Side-chain changes in a nanobody against 8-oxo-dGTP diphosphatase

The surface covered by the nanobody lay across several strands of the target, the loops around them and part of a helix, and it mixed charged side chains with aromatic and aliphatic ones. The target was an 8-oxo-dGTP diphosphatase from an unclassified Candidatus Pelagibacter.

Target sequence: MRVGAVAVIFDREGRVLIALRPKEDRWMPAKWALIGGKLNDGESPIQAVIREVEEETTLKIKNPTEFYISKNGEVVYFFTRDYEGNVTLDFEHDDHAWVYPENLTNYDIVPGLIDVVNRAQEVSRMYA

Starting nanobody: EVQLVESGGGLVQAGGSLRLSCVASGITLSDWGMAWYRQPPGNERDWVATIFDEYTSYADSVKGRFTVSRDNAKNTLYLQMNSLEPEDTATYYCWDNGEDIWGQGTLVTVSS

Folding the sequences together gives this model.
Amino acid sequence: MRVGAVAVIFDREGRVLIALRPKEDRWMPAKWALIGGKLNDGESPIQAVIREVEEETTLKIKNPTEFYISKNGEVVYFFTRDYEGNVTLDFEHDDHAWVYPENLTNYDIVPGLIDVVNRAQEVSRMYA
Amino acid sequence: EVQLVESGGGLVQAGGSLRLSCVASGITLSDWGMAWYRQPPGNERDWVATIFDEYTSYADSVKGRFTVSRDNAKNTLYLQMNSLEPEDTATYYCWDNGEDIWGQGTLVTVSS
């Protein structure tokens, strides 16, 4: 059963979008994470990831490609290089950054973020 | 009914070990994140450990001593606590990020 959707968004330079979680949040406070959220009732994972990205960043992603599903099948991961707009964060994030994947270790990131980005890079090269 | 039920607490001497269990019913253990928290007597709830998908993270005070794990077949989250210290005395709670629900807690008392 699907519960959440997460996006790996690459810019034209191959940098990935990460955002800083609020320090007051119970879940992973003050750590850098990918953009995502829970599914609404009746929502598919692809509908959720498009909605969450727009709500959290104002970006309108296009043609997200599923590349990974979590072990219990509850979280679906998408990547895309195709988006419109500029980042404007919602209240749930304190900052954002476009980061070359090799520089992610310079950020205090949530566990597993690098592995997810590496998986996305590998699959995205097949679409290039 | 959706609930989380912790067990495995008790009295243990410093240096000892305990294994806590958190059994979920009415929901499946969430890949959207689960965590252990603890509330020492007279204090606020403190974060202990998190598991998200296959990834784990720990508070500095428990790193190297505690291990969070899950058994999906038993719908159970575990906290293995080794080298216990009196400062680990607390009521331990599991928390599910997916449903934002808490268990009722299990008391761990570490005597010197």

Every structure and outcome here reflects a computer prediction of the interface, and none was measured in a laboratory. Residues are numbered sequentially along each chain, without an antibody numbering scheme. All changes were made in the binder, and each mutant was compared with the template, the best design up to that point.

The first mutant was G33A+Y55N. In CDR1, Gly33 grazed the target's Trp27, while Tyr55 in CDR2 lay against the target's Pro111, Gly112 and Asp115. The pair was predicted to destabilize the complex greatly, and the mutant could not be placed reliably. Asparagine probably could not replace the broad face of an aromatic ring, and alanine may have crowded position 33, but the two effects could not be separated.

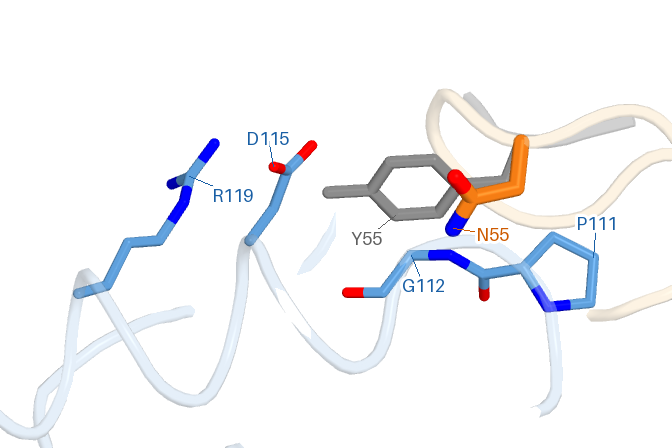
Y55N laid onto the template's pose near target Pro111, Gly112 and Asp115, with the old side chain gray, the new one orange and target residues blue. These views use one predicted model apiece and draw its polar contacts as dashes; some don't hold up in repeat predictions, and the text doesn't count them.

L29W+D31E altered two CDR1 residues. The backbone of Leu29 formed a hydrogen bond with the target's Asn72, and Asp31 nestled against the target's Ser70, Asn72 and Glu74, bonding to all three through side-chain or backbone atoms. This mutant came out behind, with its position on the target uncertain. A longer acid may have upset those closely spaced bonds, or the tryptophan may have been too bulky.

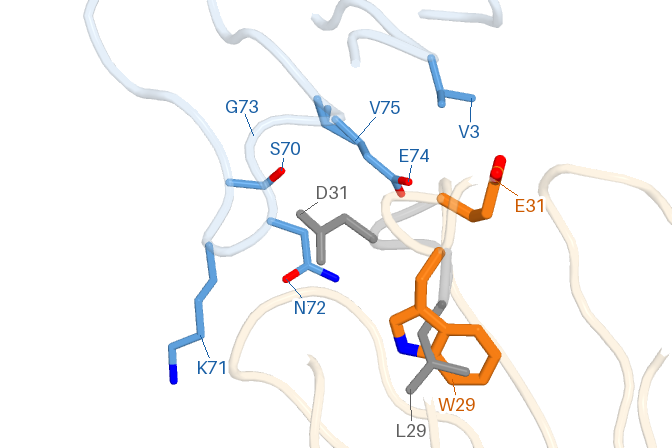
L29W+D31E laid onto the template's pose beside target residues Ser70 to Val75.

F52L replaced a CDR2 ring that rested on the target's Trp27. The score was essentially unchanged, and the template was kept. Leucine made the same contact, suggesting that a hydrophobic side chain sufficed here without being aromatic.

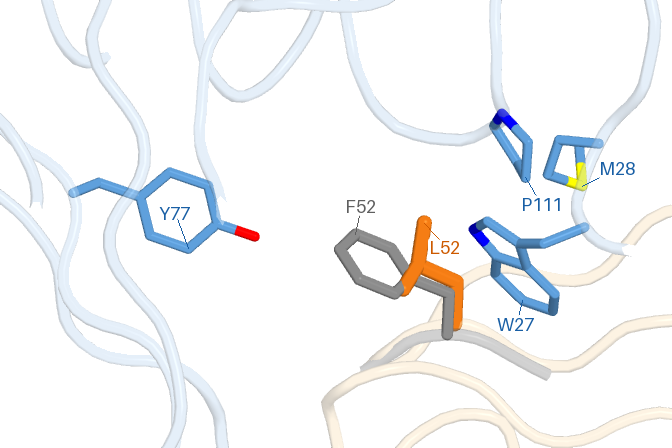
F52L with target Trp27, Met28, Tyr77 and Pro111.

S57R put a long, positive side chain in place of a CDR2 serine that touched the target's Pro111. It was inferior by the score, and no dependable arrangement of the complex emerged. The target's Lys31 was nearby, so charge repulsion was a plausible cause, as was the extra bulk.

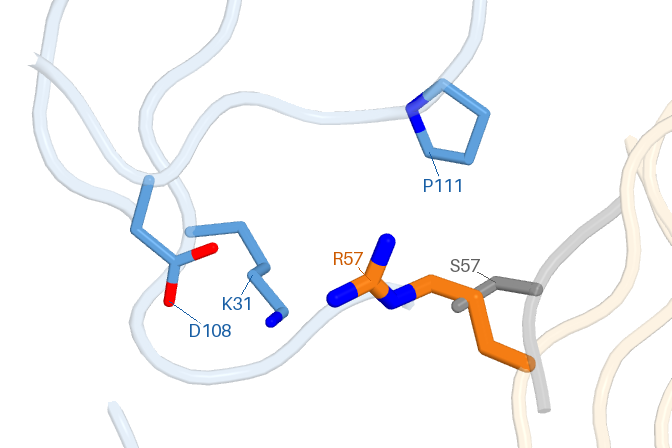
S57R with target Lys31, Asp108 and Pro111.

G33F returned to the glycine at the edge of the target's Trp27, this time as a single change. The mutant fell far behind in the prediction and had no well-defined placement. Glycine has no side chain and can adopt unusual backbone angles, so a phenyl ring may have lacked room or distorted the loop.

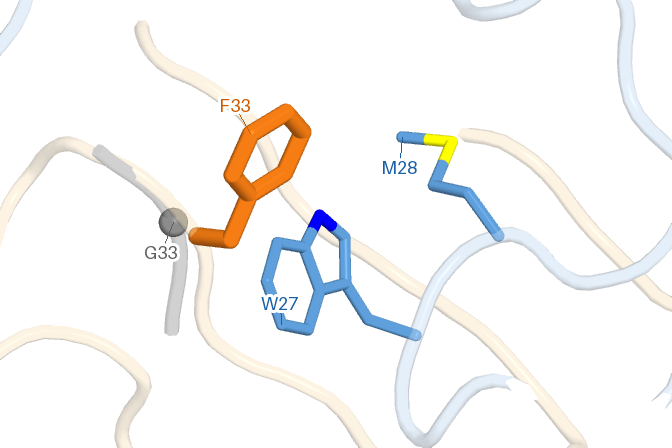
G33F with target Trp27 and Met28.

In S57D+D100E, the residues replaced were Ser57, against the target's Pro111, and Asp100 of CDR3, in a salt bridge with the target's Arg26. The pair was predicted to stabilize the complex and became the template. Asp57 kept the proline contact and added a salt bridge to the target's Lys31, while Glu100 switched partners to the target's Lys38. The binder's Trp32 lost touch with target Val3, as did its Phe52 with target Trp27. Pairing acids with both lysines probably outweighed those losses, though neither change was tested alone.

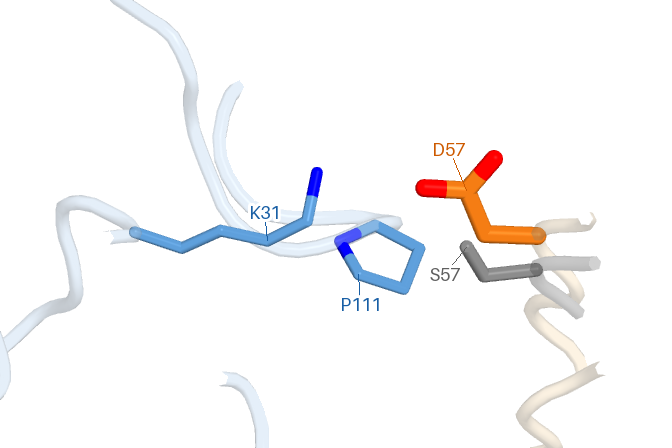
S57D with target Lys31 and Pro111.

G33R introduced a flexible, charged side chain where glycine had only brushed the target's Trp27. By the score it was greatly inferior, and its placement was unreliable. An aromatic and a charged replacement had now fared alike, which pointed to limited space or a backbone need for glycine.

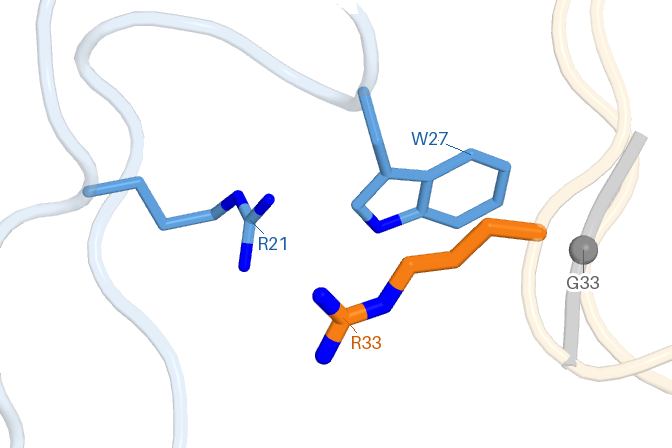
G33R with target Arg21 and Trp27.

W95Q removed a CDR3 tryptophan that leaned on the target's Arg26 and Trp27. The prediction put this mutant behind. Gln95 made no lasting contact, the bridge from binder Glu100 to target Lys38 disappeared, and binder Glu54 came close to the like-charged target Asp115. An indole ring suits both arginine and aromatic neighbors, and its broad surface probably helped hold CDR3 in place.

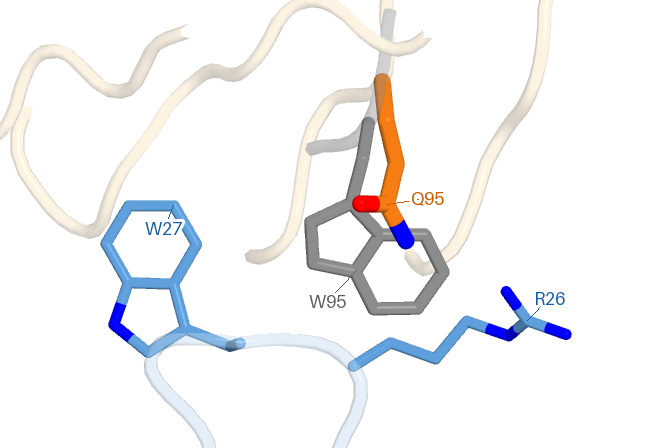
W95Q with target Arg26 and Trp27.

D31S shortened the aspartate that bonded to the target's Ser70, Asn72 and Glu74, and removed its negative charge from beside that glutamate. The change was predicted to destabilize the complex. Ser31 still bonded to Asn72 and Glu74 but no longer reached Ser70. Elsewhere, binder Phe52 regained target Trp27, but several contacts went, including the hydrogen bond from binder Asp53 to target Tyr68. The fuller network around aspartate was apparently worth more than relief from charge repulsion.

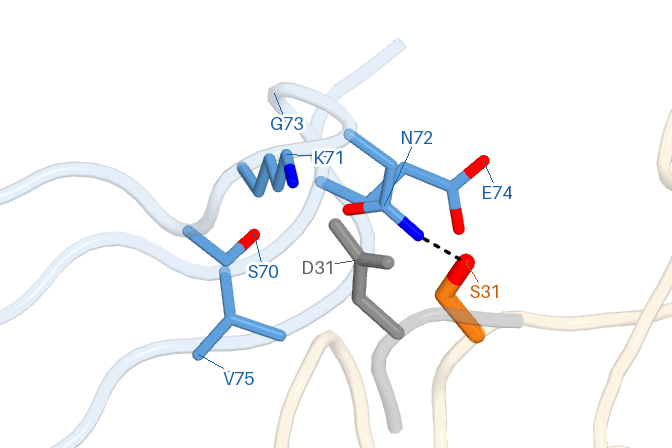
D31S with target Ser70, Asn72 and Glu74.

D53Y changed a CDR2 aspartate that lay against the target's Ser70 and formed hydrogen bonds with its Tyr68 and the backbone of its Lys71. The mutant came out far behind, and the prediction did not settle on a trustworthy complex. A compact carboxylate can accept several hydrogen bonds at once, which a large ring with one hydroxyl probably could not do in the same space.

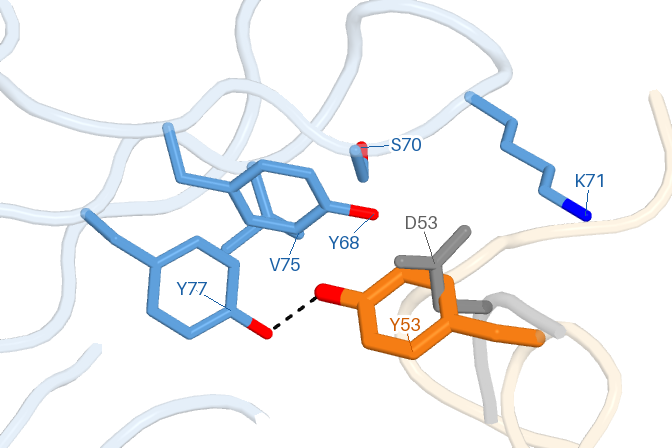
D53Y with target Tyr68, Ser70 and Lys71.

S30R+D96N combined changes in CDR1 and CDR3. Ser30 had only slight contact with the target's Arg2 and Glu74, whereas Asp96 formed a salt bridge with Arg2. The score rated the pair inferior. Arg30 merely skimmed the target's Asn72 and Glu74, and Asn96 held no persistent contact. Some packing was gained elsewhere, but the binder's Asp31 lost its hydrogen bonds to target Asn72. The missing salt bridge, the disturbed CDR1 or both could have been responsible.

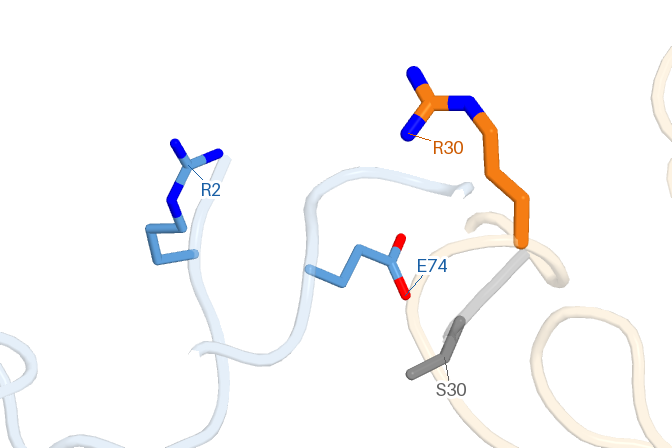
S30R with target Arg2 and Glu74.

N97F+E100D changed two CDR3 residues: Asn97, which sat against the target's Trp27, and Glu100, which paired with the target's Lys38. A large destabilization was predicted, and the new contacts could not be read reliably. Aspartate at position 100 had been tolerated in the starting design, casting suspicion on the phenylalanine, although the shorter acid may also have mattered.

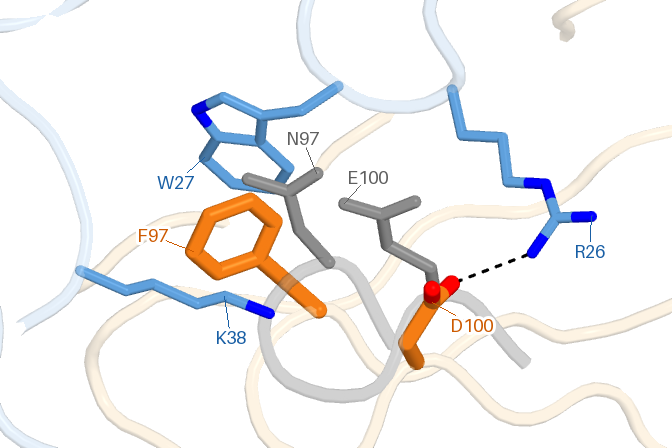
N97F+E100D with target Arg26, Trp27 and Lys38.

G98L added a hydrophobic side chain to a CDR3 glycine whose backbone was hydrogen-bonded to the target's Lys38. This mutant came out far ahead in the prediction and was carried forward as the template. Leu98 preserved the backbone bond and fitted against the target's Val3 and Lys38, while binder Phe52 recovered its contact with target Trp27. Lysine has a long hydrocarbon stem beneath its charge, and leucine probably filled unused space between that stem and the valine.

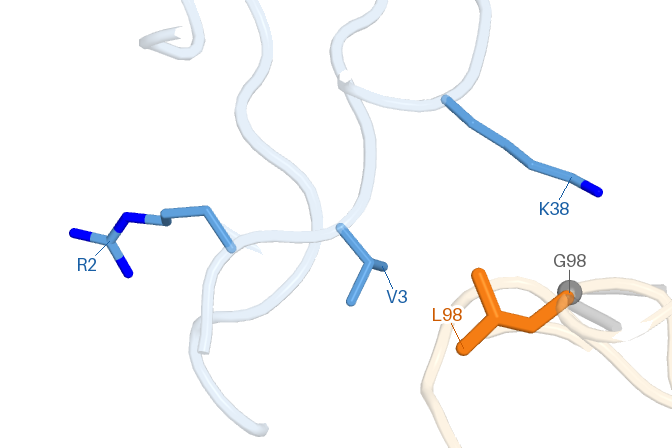
G98L with target Arg2, Val3 and Lys38.

Y55W enlarged the ring that covered the target's Pro111, Gly112 and Asp115 and formed a hydrogen bond with Asp115. It finished about level by the score and was not adopted. Trp55 kept those interactions and also reached the target's Tyr68 and Val116, while a hydrogen bond between the binder's Asn72 and the target's Asn72 was lost. Either ring seemed adequate, and touching more residues brought no clear gain.

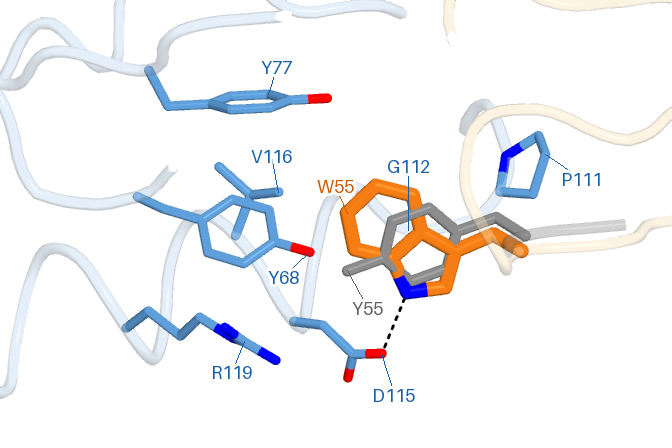
Y55W with target Tyr68, Pro111, Gly112, Asp115 and Val116.

D57Y+L98N replaced Asp57, which touched the target's Pro111 and bridged to its Lys31, and Leu98, which lay against the target's Val3 and Lys38. Together they proved far inferior by the score. Tyr57 contacted the target's Met28, Lys31 and Pro111 but could form no salt bridge, and Asn98 retained only the backbone bond to Lys38. Losing a charge pair and a hydrophobic contact at once probably explained the drop, with the share of each unknown.

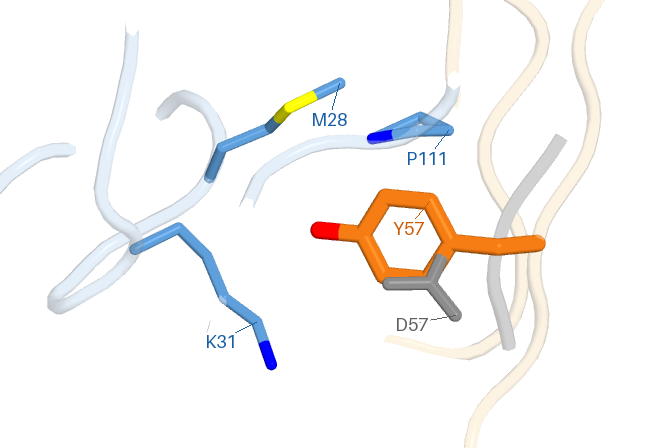
D57Y with target Met28, Lys31 and Pro111.

M34Q made a CDR1 residue more polar at a position that only just reached the target's Trp27. The change was predicted to stabilize the complex, and it joined the template. Gln34 remained just as marginal at the interface, though binder Phe52 gained a contact with target Val75. A subtle shift in the loops was possible, but the contacts did not clearly explain the result.

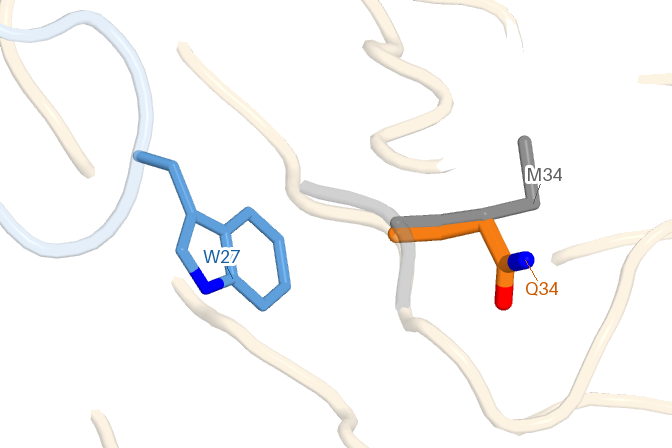
M34Q with target Trp27.

T50Y+N97F introduced two aromatic rings. Thr50 in CDR2 rested on the target's Trp27 and Met28, and Asn97 touched Trp27 while its backbone bonded to the target's Lys38. The prediction left this mutant far behind. Tyr50 formed hydrogen bonds with the backbone of the target's Arg26 and Met28 but lost Trp27, and Phe97 met both Arg26 and Trp27 while keeping the backbone bond. These contacts did not account for so large a drop, though crowding around Trp27 was conceivable. Both mutants containing Phe97 had fared poorly, but neither isolated it.

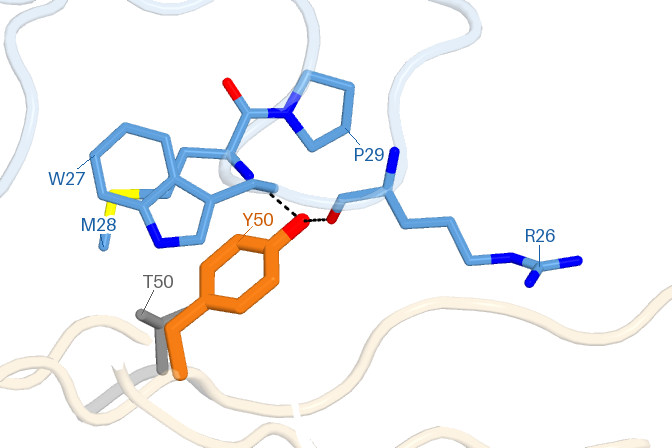
T50Y with target Arg26, Trp27, Met28 and Pro29.

The best design overall carried M34Q+S57D+G98L+D100E. It came out far ahead of the starting nanobody in the prediction, and its interface was modelled with confidence.

Final nanobody: EVQLVESGGGLVQAGGSLRLSCVASGITLSDWGQAWYRQPPGNERDWVATIFDEYTDYADSVKGRFTVSRDNAKNTLYLQMNSLEPEDTATYYCWDNLEEIWGQGTLVTVSS

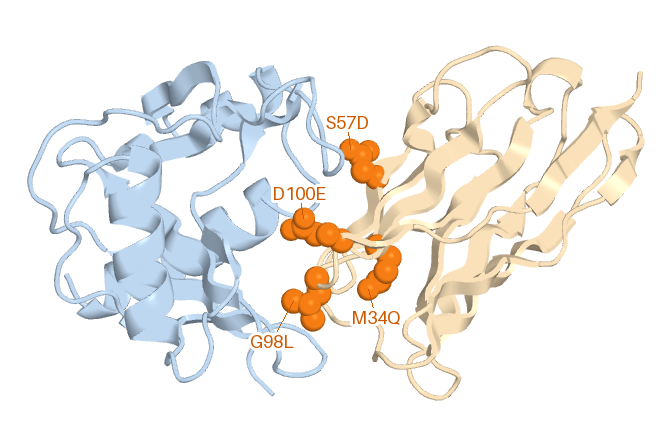
The final complex, with the target pale blue, the binder pale orange and the side chains that differ from the start as orange spheres.

On this target, the predictions favored hydrophobic side chains at a few well-defined places. The clearest case was leucine at binder position 98, against the target's Val3 and Lys38. Binder Trp95 covered target Arg26 and Trp27, position 52 accepted phenylalanine or leucine against that same Trp27, and position 55 accepted tyrosine or tryptophan over target Pro111, Gly112 and Asp115. The binder's Trp32 lay across target Gly4, Val6, Gly37, Lys38 and Val75, although its importance was never tested.

Around these contacts, the predictions favored short aspartates at binder positions 31 and 53, bonding to the target between Tyr68 and Glu74. They also favored the binder's Asp57 and Glu100 as a pair, facing the target's Lys31 and Lys38, and glutamine over methionine at binder position 34. They disfavored large side chains in place of the binder's Gly33 or Asp53, arginine at its position 57 and, less certainly, extra aromatic bulk at its positions 50 and 97.